Q: The target is a polymer-forming cytoskeletal protein from Caudoviricetes: MTSIDSYVQEAGTIDDNVNVVDGGSLVLGGMITGTLVVHQGGNATVNGMVSHLHVLSGGSAELAGTCTGTVTNEGNLRVVGVVSGSLTTAEGAHTSIAAGAIVDGRRH

The starting design is this 90-residue minibinder: NKEEEEFIKELIEIVLLMEKGMFETQGLNPKQRRFFAKEVVRLALYPDKVSVDEVVKKVAKETGLSKKTVRRQVEGMKKAAVKIIKKMLQ

Computed backbone of the complex, before any changes:
Amino acid sequence: MTSIDSYVQEAGTIDDNVNVVDGGSLVLGGMITGTLVVHQGGNATVNGMVSHLHVLSGGSAELAGTCTGTVTNEGNLRVVGVVSGSLTTAEGAHTSIAAGAIVDGRRH
Amino acid sequence: NKEEEEFIKELIEIVLLMEKGMFETQGLNPKQRRFFAKEVVRLALYPDKVSVDEVVKKVAKETGLSKKTVRRQVEGMKKAAVKIIKKMLQ
């Protein structure tokens, strides 16, 4: 399990689940083969690929690349790229979907 | 037929979108990006005739990326593309 608590740019592959915790900021150009979890106070910009994305309450993420599995949003999420699995937004959470994004097999 | 051609064109555009950020990080030019996308679509549509190993070799040669990097990217993109194809055909 990998935890990020500072500013990290990652262009390679992380063969693990990754947690972006309070104070952490991840810019991912490469790949996370597991689940990316963005905790309260954490921030992630996914330009590459993740298998699953979970944004917790108080977390913030932008998905400009691809999630090959599921996205669960309990915080703040902007989807610009592709969710090939399901996207679920919890009550009180905010998901914005940019024009041209692919979600649920449909271009928005 | 025209319906099949439009379906394949849409899949290529979807793969280009899926990989946009990774392609930018990797510094691929438009010709390399489209070549990569076409190979992924071919693999997703014809898995009995197109092998992952063959695609990885061709894409690595065309892009200059390592085979290890290409393989992970291709495998992820194939998985994503197959799911999207299934939803499009519902």
């Amino acid at each position: 399990m990998t935890s990020i608590d500072s500013y990290v740019q990652e262009a390679g592959t992380i063969d693990d689940n990754v947690n972006v915790v309070d104070g952490g900021s991840l810019v991912l150009g490469g790949m996370i083969t597991g689940t990316l979890v963005v905790h309260q106070g954490g921030n992630a910009t996914v330009n590459g690929m993740v298998s699953h994305l979970h944004v917790l309450s108080g977390g913030s993420a932008e998905l400009a690349g691809t999630c090959t599995g599921t996205v669960t949003n309990e915080g703040n999420l902007r989807v610009v790229g592709v969710v090939s699995g399901s996207l679920t937004t919890a009550e009180g959470a905010h998901t914005s979907i940019a024009a041209g994004a692919i979600v649920d097999g449909r271009r928005h | 037929n025209k319906e099949e051609e439009e379906f394949i064109k849409e899949l290529i555009e979807i793969v280009l979108l899926m990989e946009k950020g990774m392609f930018e990080t990797q510094g691929l030019n438009p010709k390399q990006r489209r070549f990569f996308a076409k190979e992924v679509v071919r693999l997703a549509l014809y898995p009995d005739k197109v092998s992952v190993d063959e695609v990885v070799k061709k894409v690595a040669k065309e892009t200059g990326l390592s085979k290890k990097t290409v393989r992970r990217q291709v495998e992820g993109m194939k998985k994503a593309a197959v799911k999207i194809i299934k939803k499009m055909l519902q």

Where do they meet?

A: Mostly at target loops, with nonpolar Met31, Met49, Val82 and Ile102 among polar Thr13, Thr66, Thr68 and Ser84 and charged Asp104 and Arg107. The binder uses helix 1, a loop and helix 4. Every structure and outcome here is predicted, and no binding has been measured.

Q: Each trial alters the parent sequence, the best binder so far. What do Ile14Glu and Leu17Lys do in helix 1?

A: Ile14 grazes target Ile102 and Arg107, while Leu17 rests against target Val82 and Ile102. The pair is expected to hurt badly. No reliable pose emerges, probably because charges suit this greasy patch poorly.

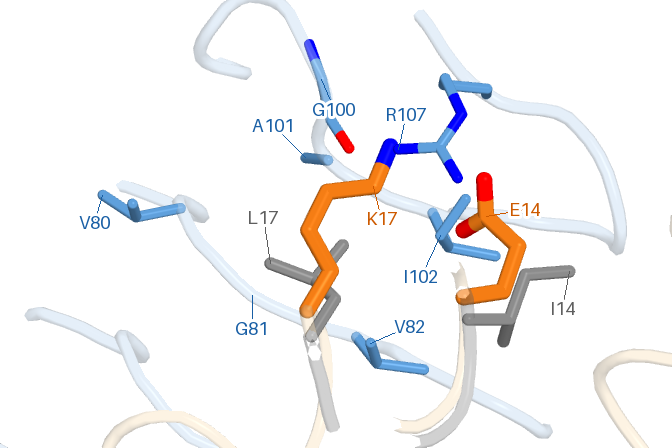
Ile14Glu and Leu17Lys overlaid on the parent's pose near target Val82 and Ile102, with old side chains gray, new ones orange and target residues blue. Dashes in these pictures mark polar contacts in a single prediction; a bond that most other predictions lack is treated as absent in the text.

Q: And Gln73His with Met77Leu in helix 4?

A: The originals only brush target Met31 and Met49, respectively. This is expected to help, so both enter the parent sequence. His73 and Leu77 settle against those methionines, plausibly a snugger fit, though some contacts elsewhere loosen.

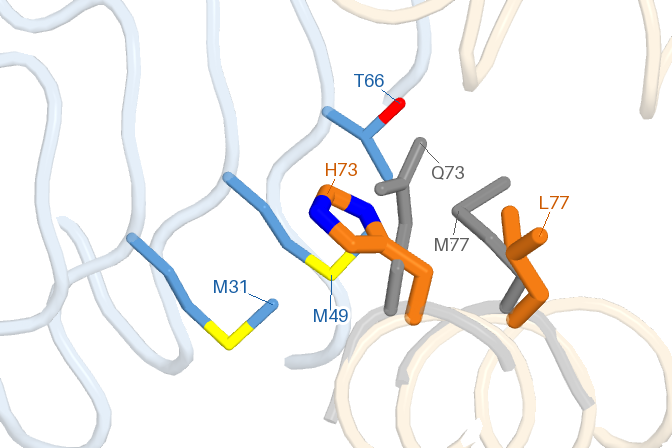
Gln73His and Met77Leu beside target Met31 and Met49.

Q: What about Met22Leu with Lys83Asn?

A: Loop residue Met22 has no stable contact here; Lys83 hydrogen-bonds to target Thr68's backbone and lies against target Ser84. Little change is expected, and the parent sequence stays. Asn83 reproduces lysine's contacts, while Leu22 merely skims the target.

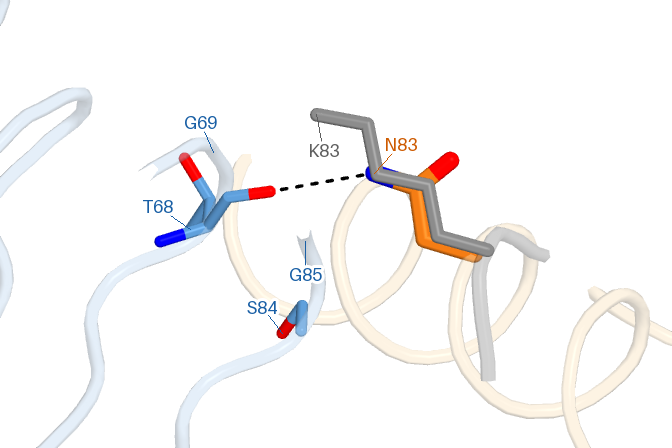
Lys83Asn near target Thr68 and Ser84.

Q: Suppose Lys83Asn comes with Ile84Thr?

A: Binder Ile84, like Lys83, leans on target Ser84. This pairing is expected to help greatly, and both are kept. Asn83 preserves its contacts, while Thr84 and the backbone of binder Ala80 gain hydrogen bonds to that serine. Threonine's hydroxyl may be the difference, although it is never tried alone.

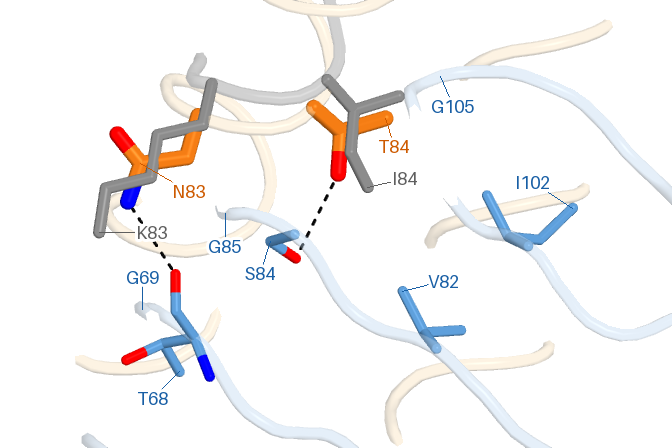
Lys83Asn and Ile84Thr around target Thr68 and Ser84.

Q: How do Glu13Met and Ala80Asp fare?

A: Glu13 grazes target Arg107; Ala80 sits against target Thr68 and bonds to target Ser84. They are expected to hurt severely, leaving the binder's placement uncertain. Aspartate may crowd a spot that fits alanine.

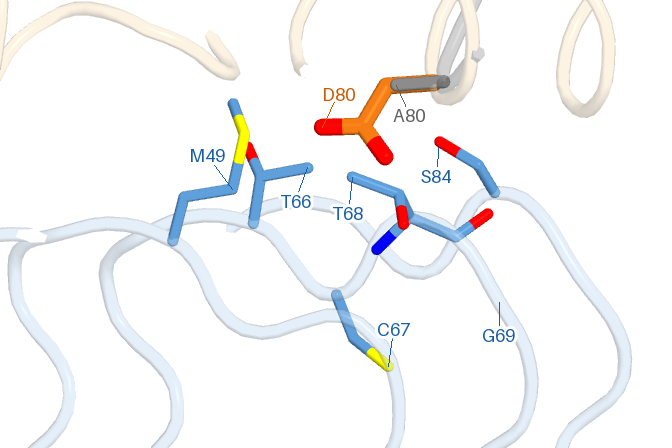
Ala80Asp overlaid on the parent's pose by target Thr68 and Ser84.

Q: What of Glu10Asp with Glu13Lys?

A: Glu10 forms a salt bridge with target Arg107, close to binder Glu13. The change is expected to hurt considerably, and no dependable pose forms. Aspartate may fall short of the arginine, and lysine may repel it.

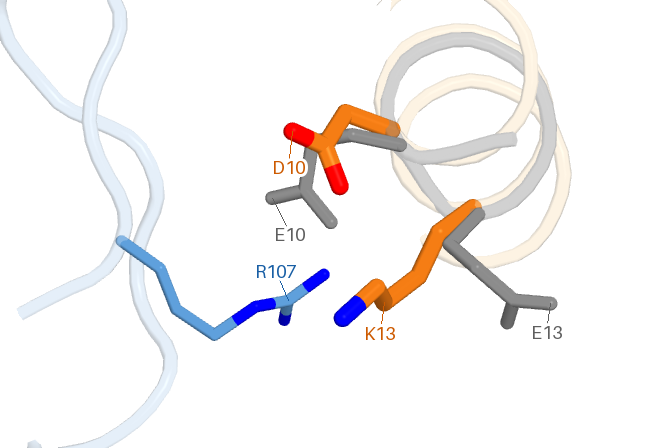
Glu10Asp and Glu13Lys overlaid on the parent's pose beside target Arg107.

Q: And Glu13Ala with Leu17Gly?

A: Glu13 is at the edge of target Arg107, and Leu17 covers target Val82 and Ile102. This is expected to hurt greatly, with no convincing complex. Glycine removes nonpolar surface and may destabilize the helix.

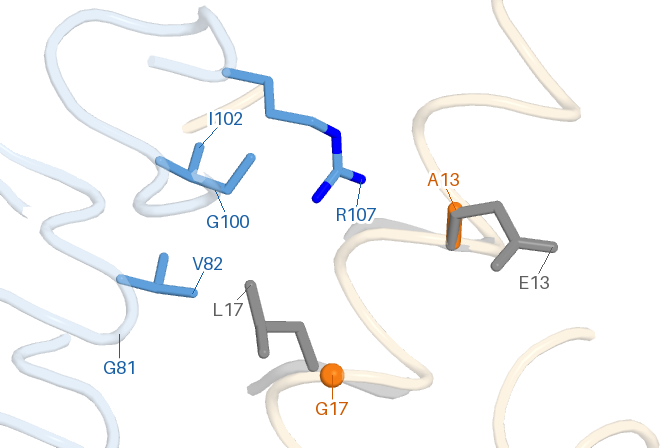
Glu13Ala and Leu17Gly overlaid on the parent's pose near target Val82, Ile102 and Arg107.

Q: What happens with Glu10Arg and Arg72Met?

A: Glu10 pairs with target Arg107; helix 4's Arg72 hydrogen-bonds to target Thr13 and lies along target Met31. Together they are expected to hurt badly. The pose shifts, Arg10 finds no lasting partner, and Met72 touches the surface without a hydrogen bond. Losing both polar links is the likely cost.

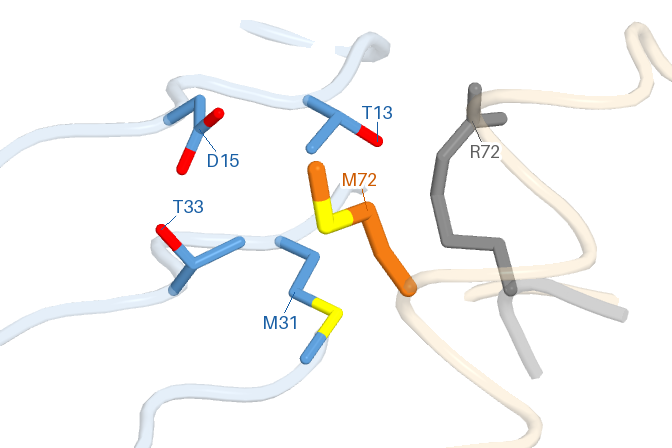
Arg72Met among target Thr13, Asp15, Met31 and Thr33.

Q: How about Ile14Gln with Arg72Leu?

A: Ile14 contacts target Ile102, and Arg72 spans target Thr13 and Met31. These are expected to hurt substantially. Gln14 still meets the isoleucine, but Leu72 keeps only the methionine, presumably lacking arginine's reach and polar tip. Binder Thr84 also loses its hydrogen bond.

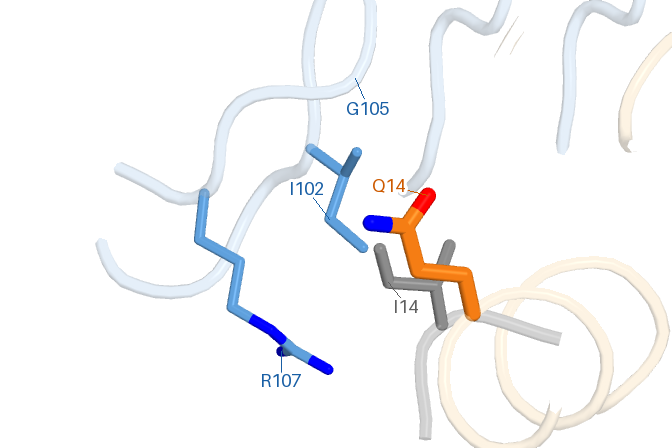
Ile14Gln beside target Ile102.

Q: And Met18Arg with His73Gln?

A: Helix 1's Met18 lies over target Thr66 and Val82, its backbone bonding to the threonine; His73 touches target Met31. The pair is expected to hurt sharply and gives no trustworthy pose. Gln73 is compatible with the starting pose, so suspicion falls on burying arginine's charge.

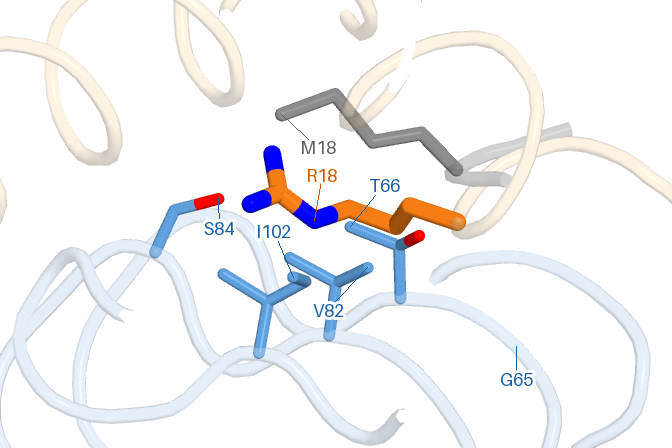
Met18Arg overlaid on the parent's pose at target Thr66 and Val82.

Q: What do Arg72Val and Lys87Glu do?

A: Arg72 bonds to target Thr13; Lys87, in helix 4, bonds to target Ser86 and lies by target Gly85 and Asp104. They are expected to hurt heavily. Both hydrogen bonds disappear, and Glu87 sits near the aspartate, where like charges probably repel.

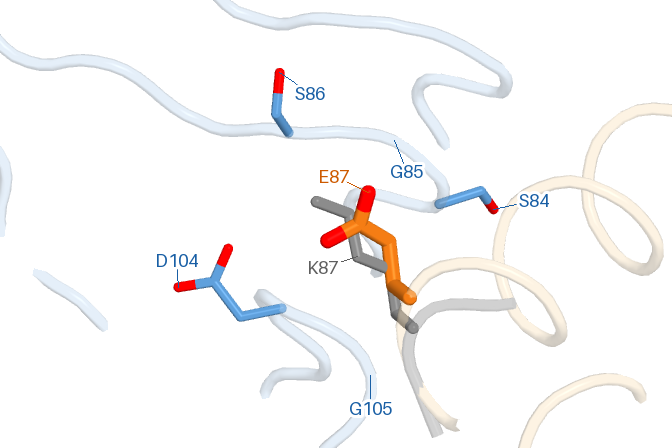
Lys87Glu near target Ser86 and Asp104.

Q: What about Ile14Tyr with Ala80Ser?

A: Ile14 meets target Ile102, and Ala80 nestles against target Thr68. This is expected to hurt a great deal, with no well-defined pose. Tyrosine may be too bulky or serine too polar; the two cannot be separated.

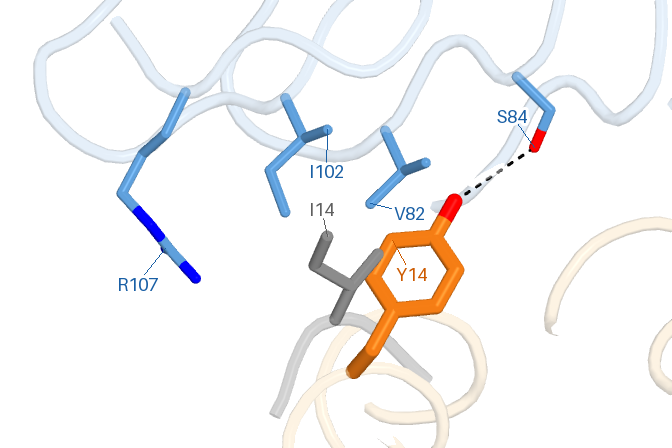
Ile14Tyr near target Val82, Ile102 and Arg107.

Q: And Glu24Ala with Lys79Ile?

A: Glu24, in the loop, has no consistent contact, and helix 4's Lys79 just brushes target Thr68. The pair is expected to help and joins the parent sequence. Neither new side chain adds contacts, so the cause is unclear. It may be indirect, as binder Met22 now reaches target Met31 and Met49, and binder Phe23 reaches target Ala11.

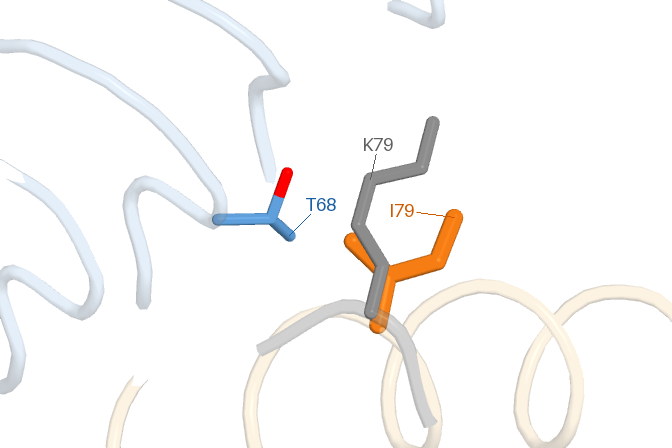
Lys79Ile beside target Thr68.

Q: How do Arg72Leu and His73Ala compare?

A: Both originals touch target Met31, and Arg72 also bonds to target Thr13. The substitutions are expected to hurt markedly. Leu72 hardly reaches either residue and Ala73 loses contact, apparently leaving the methionine poorly covered.

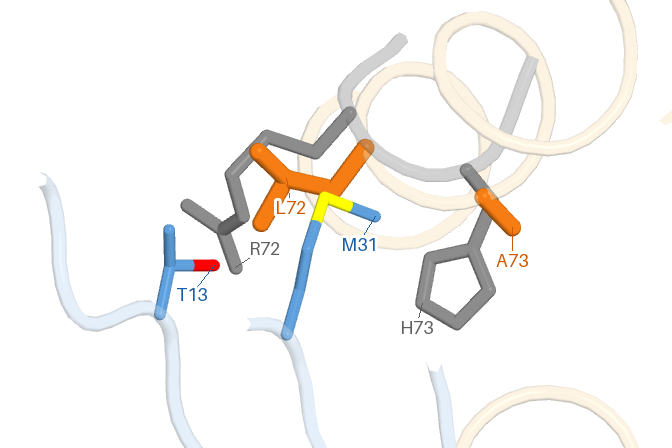
Arg72Leu and His73Ala by target Thr13 and Met31.

Q: What of Ala80Glu with Asn83Ser?

A: Ala80 and Asn83 each engage target Thr68 and Ser84. This is expected to hurt greatly. Glu80 keeps both partners and adds target Met49, but the pose moves and Ser83 comes away. Glutamate may be too large and serine too short.

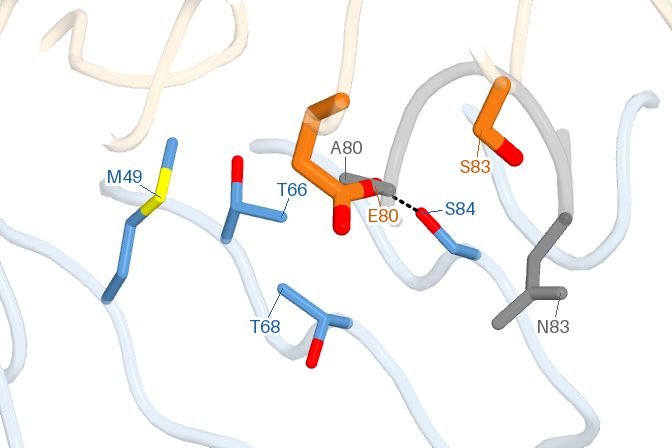
Ala80Glu and Asn83Ser near target Met49, Thr68 and Ser84.

Q: And Met18His with Gly76Glu?

A: Met18 covers target Thr66 and Val82; helix 4's Gly76 skims target Met49 and Thr68. They are expected to hurt severely, and the binder finds no clear position. Histidine may fit worse than flexible methionine, and glutamate may lack room.

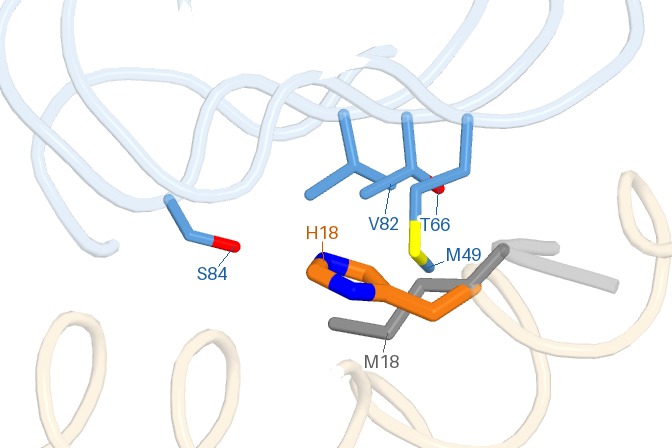
Met18His near target Thr66 and Val82.

Q: What about Arg72Lys with Asn83Asp?

A: Arg72 hydrogen-bonds to target Thr13, and Asn83 to target Thr68's backbone. These are expected to hurt badly. Both bonds vanish, leaving only glancing contacts. Lysine lacks arginine's broad tip, and aspartate cannot donate a hydrogen bond as asparagine can, which may explain it.

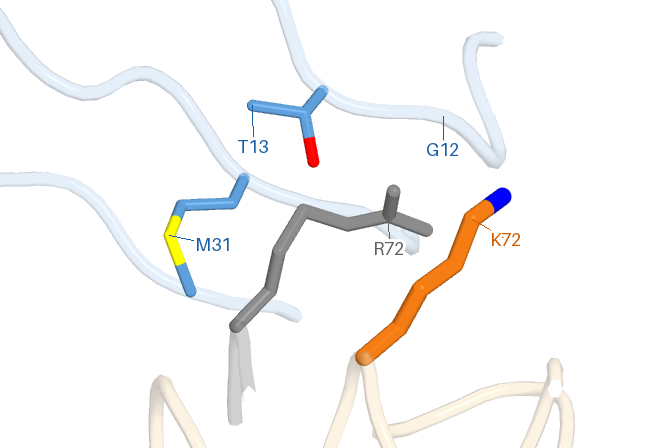
Arg72Lys near target Thr13 and Met31.

Q: Which design comes out best overall?

A: The one carrying Glu24Ala, Gln73His, Met77Leu, Lys79Ile, Lys83Asn and Ile84Thr, predicted to be far better than the start, with a confidently modelled interface: NKEEEEFIKELIEIVLLMEKGMFATQGLNPKQRRFFAKEVVRLALYPDKVSVDEVVKKVAKETGLSKKTVRRHVEGLKIAAVNTIKKMLQ

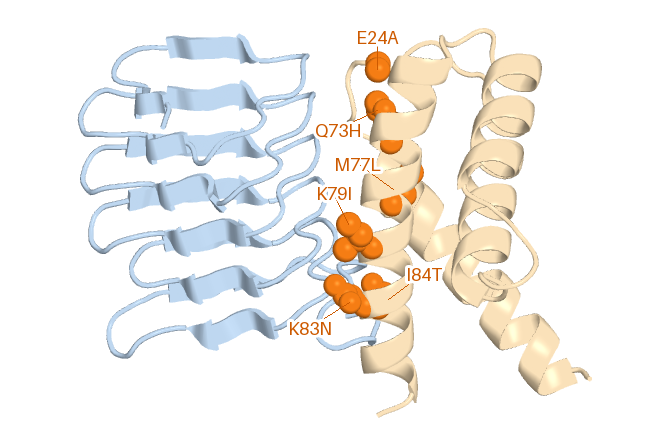
The final complex, with the target pale blue, the binder pale orange and side chains that differ from the start as orange spheres.

Q: So what does this target want from a binder?

A: The predictions favor nonpolar Ile14, Leu17 and Met18 over target Val82 and Ile102, with Met22, His73 and Leu77 covering target Met31 and Met49, and Phe23 against target Ala11 and Gly29. Small Ala80 fits by target Thr68, with Asn83 bonding to that threonine's backbone and Thr84 to target Ser84. Among the binder's charges, they favor Glu10 facing target Arg107, Arg72 reaching target Thr13, and Lys87 near target Ser86 and Asp104.

They disfavor charges on the nonpolar patch, larger residues at binder position 80, replacing Arg72, and like charges facing target Asp104 or Arg107. Because substitutions come in pairs, each single-position preference remains an inference.